# Changing a minibinder against a nuclear transport factor 2 family protein

The target was a nuclear transport factor 2 family protein from Streptomycetaceae.

Target sequence: MLPRPVPAIAAELREALHTADIRQLRALFHPQVHWASTGPGDPARYGRAAALTWYQVRYDLGVRTQTQETLSLPAAIILALHITDPTTPDTTPTLYYRVFHLRGGQITHIRDHTDRAHALEAATRTLPTAIPRSTNPQATTAQLPDPDPTR

Starting binder sequence: DDEDEEDEDEEDEESEDAAAKNRRIFLRVLRKFVRELREQGDGGIRGRVDRMIDEIERLFQNLVLGRNFSEAKAEKIARRFLKAYLKNLAEDD

The predicted pose of the binder on its target:
């Protein structure tokens, strides 16, 4: 089965975000999707359940997104989003460029940028393979504590 | 007509900030939900929640960061968050 065209995925993504269609977002997100941190104090969201819950609850709180621009690249989608949050004192929409990286027709990584040029650079960069980078199969015991000989 | 300055006493009692209040409420709600899951015998979902409690707490605090909700509204949001998270975990299976 061939991957769906990126522009078609982008159209579905845009509509699903606008309406908070969690079923459709689940279909678009890879189970191990990683929604990167935007800075200190904003933890990354690891996994589809965390990402969907994050978006769903913010939508329920009244946070809304309005797409201003859609860019479809060979392996990424950029949505320029005006985001409004009625629970904060400042209701001026905040503009973010959300980069969605694709692999096999599914979204695997999401990162927000405030600068369009930075988002374009990120979207054209080849991501590392999905091999877990923290995995060290070498069972190293280089720092064993002194064994307690039955004290 | 009434511009009453609600002067709470100037005691040296420190007010709990919004993040600390929301964490306290979330932990109370989380303990209740874990108890309810035990009563229903749903050990698989509960085990996954137990292993992820710290991440779940940090995610919730980030969701409500900077907002000052009443205690009742904070509890309602915490319940909705936990129900949504458990549902989304179950749907991933």

Binding was never measured; every structure and outcome here came from computational prediction.

## Trial 1: Asn88Phe

For binding to the target, Asn88Phe was predicted to be beneficial, and it gave the new lead. In the binder's fourth helix, Asn88 had hydrogen-bonded to target Arg26, Thr53 and Gln56 and touched Ala49. Phenylalanine gave up those bonds and lay against target Ile22, Ala49, Leu52, Thr53 and Gln56. Covering this largely nonpolar patch probably outweighed the lost polar bonds.

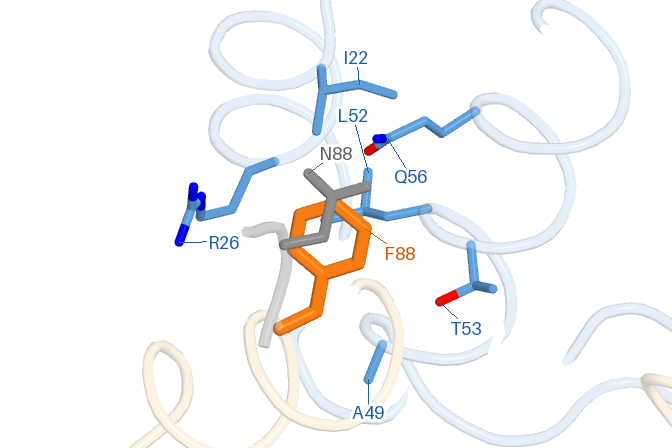
Asn88Phe with target Ile22, Arg26, Ala49, Leu52, Thr53 and Gln56; in close-ups, the old side chain is gray, the new one orange and target residues blue. In every panel, a dashed line is a polar contact in that particular model; the text counts only contacts that most of the models share.

## Trial 2: Phe88Tyr

Phe88Tyr yielded a binder predicted to grip the target about as firmly as the current lead. Tyrosine kept the ring's contacts and added a hydrogen bond to target Gln56. Such a bond often gains little, because both partners must first give up bonds to water. Phe88 stayed.

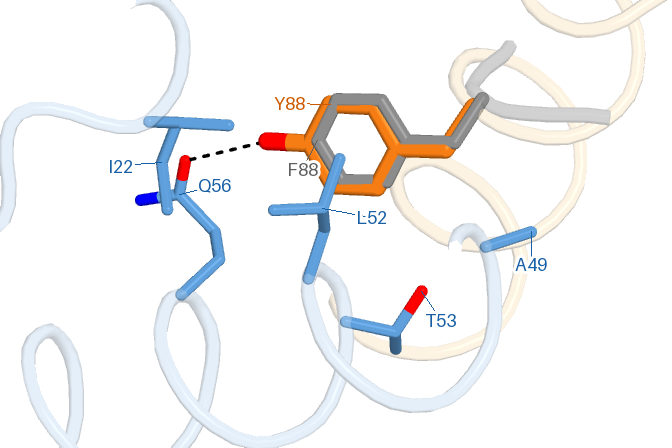
Phe88Tyr with target Ile22, Ala49, Leu52, Thr53 and Gln56.

## Trial 3: Ile53His

The Ile53His variant was expected to associate with the target about as readily as the current lead. Neither side chain at this third-helix position made steady contact with the target. The pose shifted and binder Asn62 lost its hydrogen bond to the backbone of target Gly41, at no evident cost. Ile53 was retained.

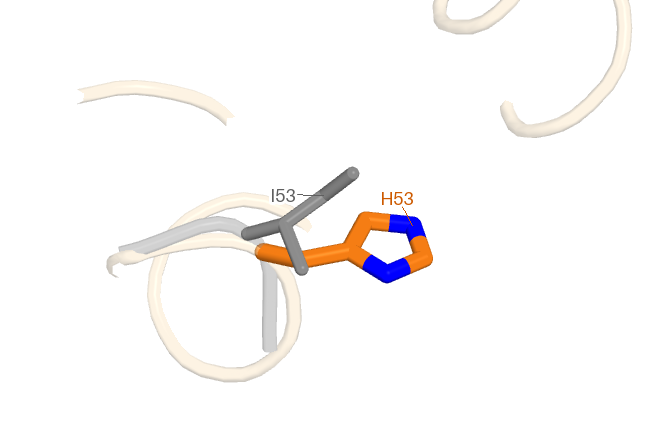
Ile53His, with the old binder laid onto the new pose and no target residue near enough to draw.

## Trial 4: Arg67Glu

Arg67Glu was predicted to be highly detrimental to binding and was discarded. In the loop after the binder's third helix, Arg67 had formed a salt bridge with target Asp85 and a hydrogen bond with Thr87, although it sat near the like charge of target Arg58. The variant could not be placed reliably on the target, so its contacts were unknown. Repulsion between glutamate and target Asp85 was one plausible cause.

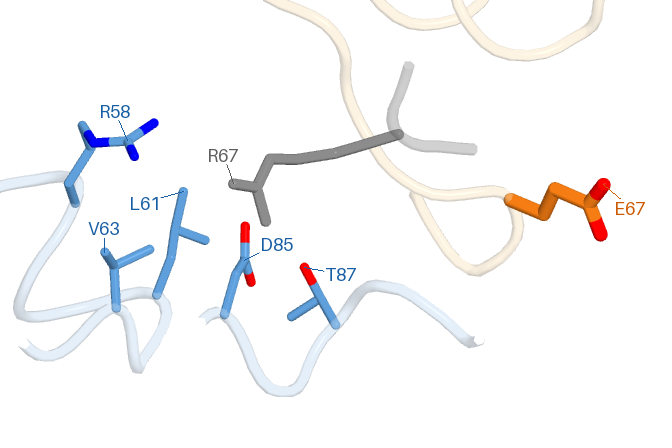
Arg67Glu laid onto the earlier design's pose, with target Arg58, Leu61, Val63, Asp85 and Thr87.

## Trial 5: Leu63Ile and Asn68Val

Together, Leu63Ile and Asn68Val yielded a binder whose modelled grip roughly matched the current lead's. Like leucine, Ile63 in the third helix nestled against target Trp54, Val57 and Arg58, and it added a backbone hydrogen bond to that arginine. Loop position 68 had no lasting target contact before or after. The pose moved, and binder Asn62 lost its bond to target Gly41. The pair was not adopted.

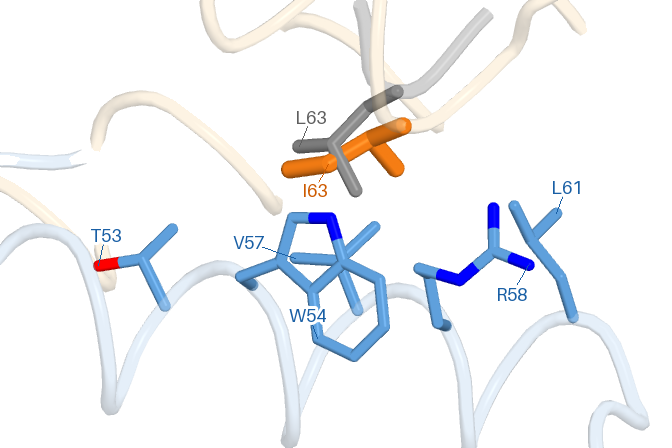
Leu63Ile with target Thr53, Trp54, Val57, Arg58 and Leu61.

## Trial 6: Leu63Ile and Arg67Met

The variant with Leu63Ile and Arg67Met was predicted to associate more readily than the current lead, and replaced it. Ile63 made the same contacts as in the previous trial. Met67 exchanged arginine's salt bridge and hydrogen bond for nonpolar contact with target Leu61 and Thr87, and removed a positive charge from beside target Arg58. Binder Asn62 also went from resting on target Trp54 to hydrogen-bonding with it. The previous trial pointed toward methionine as the cause, but this pair alone could not settle that.

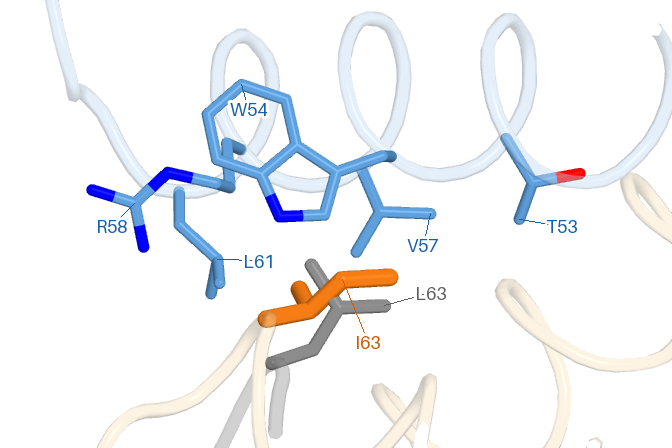
Leu63Ile with target Thr53, Trp54, Val57, Arg58 and Leu61.

## Trial 7: Asp92Glu

For binding to the target, Asp92Glu was computed to be neutral. At the end of the fourth helix, Asp92 had formed salt bridges with target Arg26 and Arg48. The longer glutamate kept only the Arg48 pairing, and binder Arg80 lost its salt bridge to target Asp60. Either acid seemed to suit this positively charged spot, and Asp92 remained.

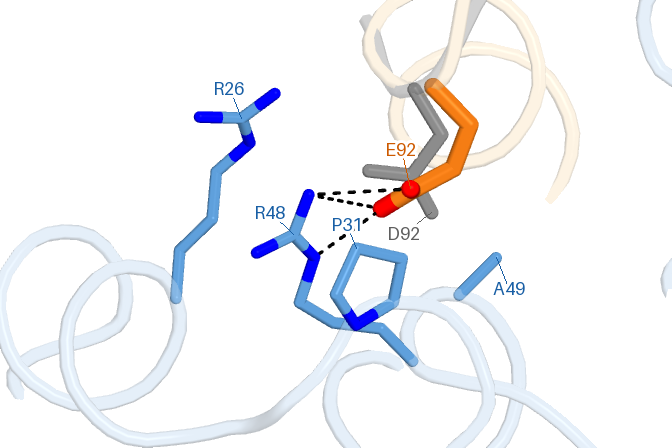
Asp92Glu, with the old binder laid onto the new pose, near target Arg26, Pro31, Arg48 and Ala49.

## Trial 8: Glu91Asp

Glu91Asp gave a binder expected to hold the target about as firmly as the current lead. Glu91, in the fourth helix, had met target Arg26 through both a salt bridge and a backbone hydrogen bond. The shorter aspartate kept only the backbone bond, suggesting that the salt bridge contributed little. Glu91 stayed.

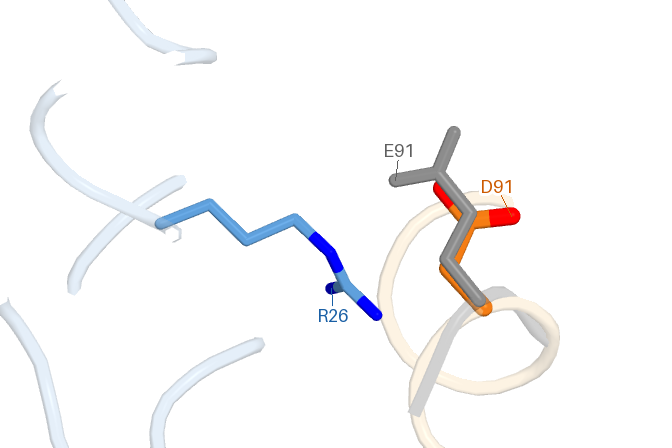
Glu91Asp with target Arg26.

## Trial 9: Phe69Leu

The Phe69Leu variant was predicted to associate more readily than the current lead and took its place. Phe69, in the binder's loop, had rested against target Leu61, whereas leucine only grazed it. Binder Leu59 also lost contact with target Trp54. These losses did not explain the gain, though a smaller side chain might have let the loop settle more comfortably.

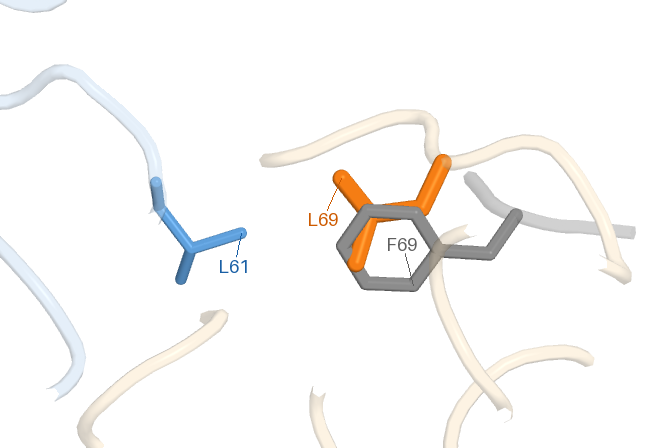
Phe69Leu with target Leu61.

## Trial 10: Asn68Val

On its own, Asn68Val was predicted to be neutral for binding. As in trial 5, neither side chain at this loop position engaged the target consistently, so a more hydrophobic residue apparently had no target surface to cover. Asn68 was kept.

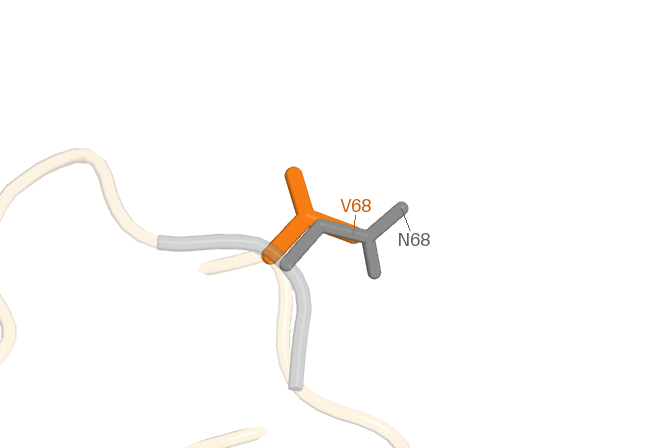
Asn68Val, with no target residue near enough to draw.

## Trial 11: Met67Arg

Met67Arg yielded a binder predicted to grip less firmly than the current lead, so Met67 stayed. The pose shifted, and arginine touched target Leu61 and Thr87 while restoring the Asp85 salt bridge and Thr87 hydrogen bond. It also brought positive charge back beside target Arg58.

This reversal isolated methionine's advantage. Since glutamate had also fared badly, the likely lesson was that a site flanked by target Arg58 and Asp85 suited an uncharged side chain better than either charge.

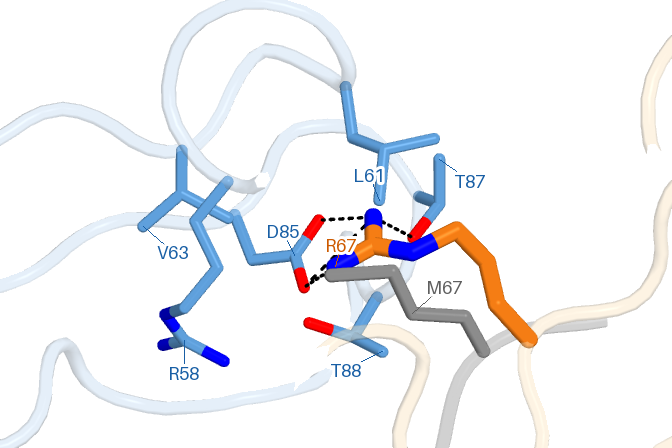
Met67Arg with target Arg58, Leu61, Val63, Asp85, Thr87 and Thr88.

## Trial 12: Val64Trp and Ala84Lys

The variant with Val64Trp and Ala84Lys was expected to associate far less readily than the current lead and was dropped. In the third helix, tryptophan only brushed target Leu61, as valine had. In the fourth, Ala84 had skimmed target Thr53, while lysine leaned on Gln56. The pose shifted, and binder Asn62 lost its hydrogen bonds to target Arg45 and Trp54 while gaining contact with Pro43. Added bulk may have unseated the helices, but neither change could be blamed individually.

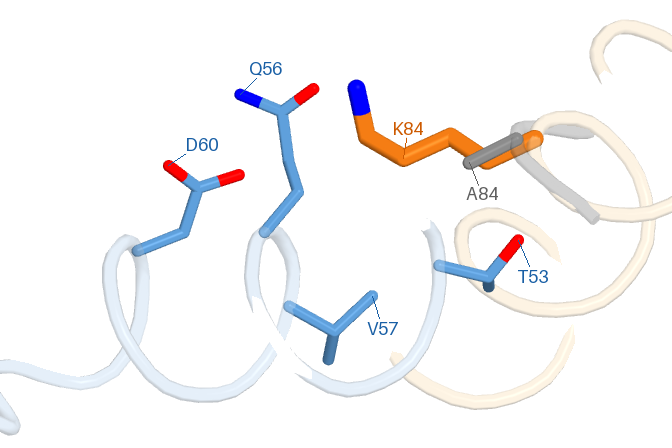
Ala84Lys with target Thr53, Gln56, Val57 and Asp60.

## Trial 13: Glu55Arg and Phe81Leu

For binding to the target, Glu55Arg with Phe81Leu was predicted to be detrimental, and both were left behind. Arg55, in the third helix, lay against target Tyr46, which glutamate had scarcely reached, and binder Leu59 regained contact with target Trp54. In the fourth helix, however, Leu81 only grazed target Thr53 and Val57, which phenylalanine had covered. Losing that coverage was a plausible cause, although the charge reversal could also have contributed.

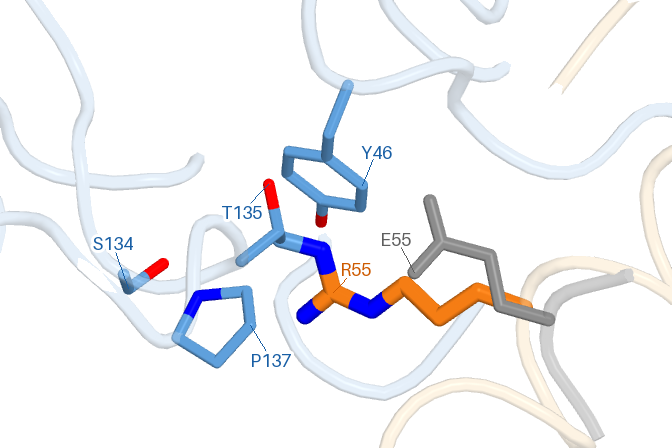
Glu55Arg with target Tyr46, Ser134, Thr135 and Pro137.

## Trial 14: Ile77Ala

Ile77Ala gave a binder with about the same computed grip as the current lead. Even alanine at this fourth-helix position kept contact with target Leu61, so isoleucine's extra bulk seemed dispensable. Ile77 was nevertheless retained.

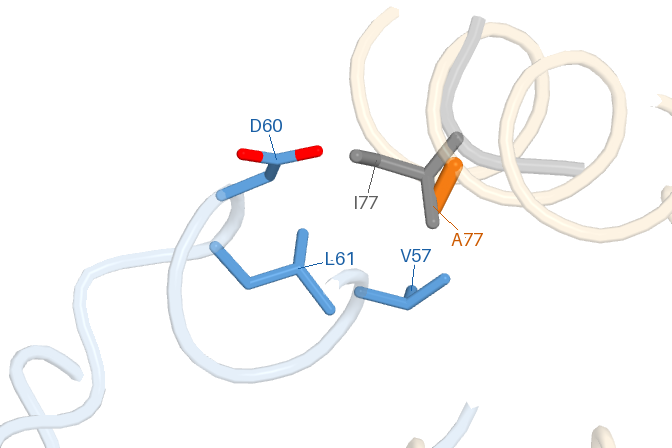
Ile77Ala with target Val57, Asp60 and Leu61.

## Trial 15: Leu69Phe and Glu91Arg

The variant with Leu69Phe and Glu91Arg was predicted to associate far less readily than the current lead and was not kept. Phe69 made only glancing contact with target Leu61, like leucine, and binder Leu59 again met target Trp54. Arg91 kept the backbone bond to target Arg26, but replaced the salt bridge with contact between positively charged side chains. Trial 8 had shown that bridge to be expendable, so repulsion and the undoing of trial 9's gain were likelier causes, in unknown proportions.

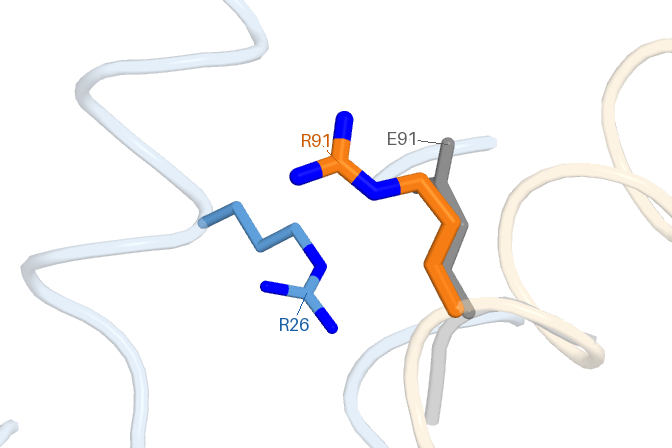
Glu91Arg with target Arg26.

## The final design

The best design overall emerged in trial 9 and carried Leu63Ile, Arg67Met, Phe69Leu and Asn88Phe. It was predicted to bind far better than the starting design, with a confidently modelled interface.

Final binder sequence: DDEDEEDEDEEDEESEDAAAKNRRIFLRVLRKFVRELREQGDGGIRGRVDRMIDEIERLFQNIVLGMNLSEAKAEKIARRFLKAYLKFLAEDD

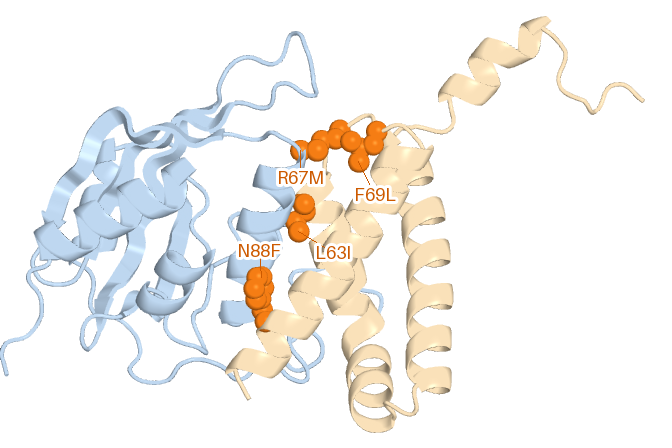
The final complex, with the target pale blue, the binder pale orange and side chains that differ from the start as orange spheres.

## What the target wanted from a binder

The predictions favored nonpolar coverage of the target's helical surface. Binder position 88 did best with an aromatic ring over target Ile22, Ala49 and Leu52. Binder Phe81 covered target Thr53 and Val57, while leucine or isoleucine at 63 fitted against target Trp54, Val57 and Arg58. In the binder's loop, uncharged methionine was preferred at 67 and leucine over phenylalanine at 69, both near target Leu61. Binder Arg58, Leu59, Asn62, Tyr85 and Leu89 also carried the interface but were never varied, so their needs remained untested.

Near target Arg26 and Arg48, either acid served at binder positions 91 and 92. Binder positions 53, 68 and 77 tolerated the changes tried.

The predictions argued most clearly against a charge at binder position 67, especially a negative one. Evidence from paired changes also urged caution with added bulk at 64 and 84, a smaller side chain at 81, and arginine at 55 or 91. Extra hydrogen bonds and salt bridges were not, in themselves, a reliable route to stronger predicted binding.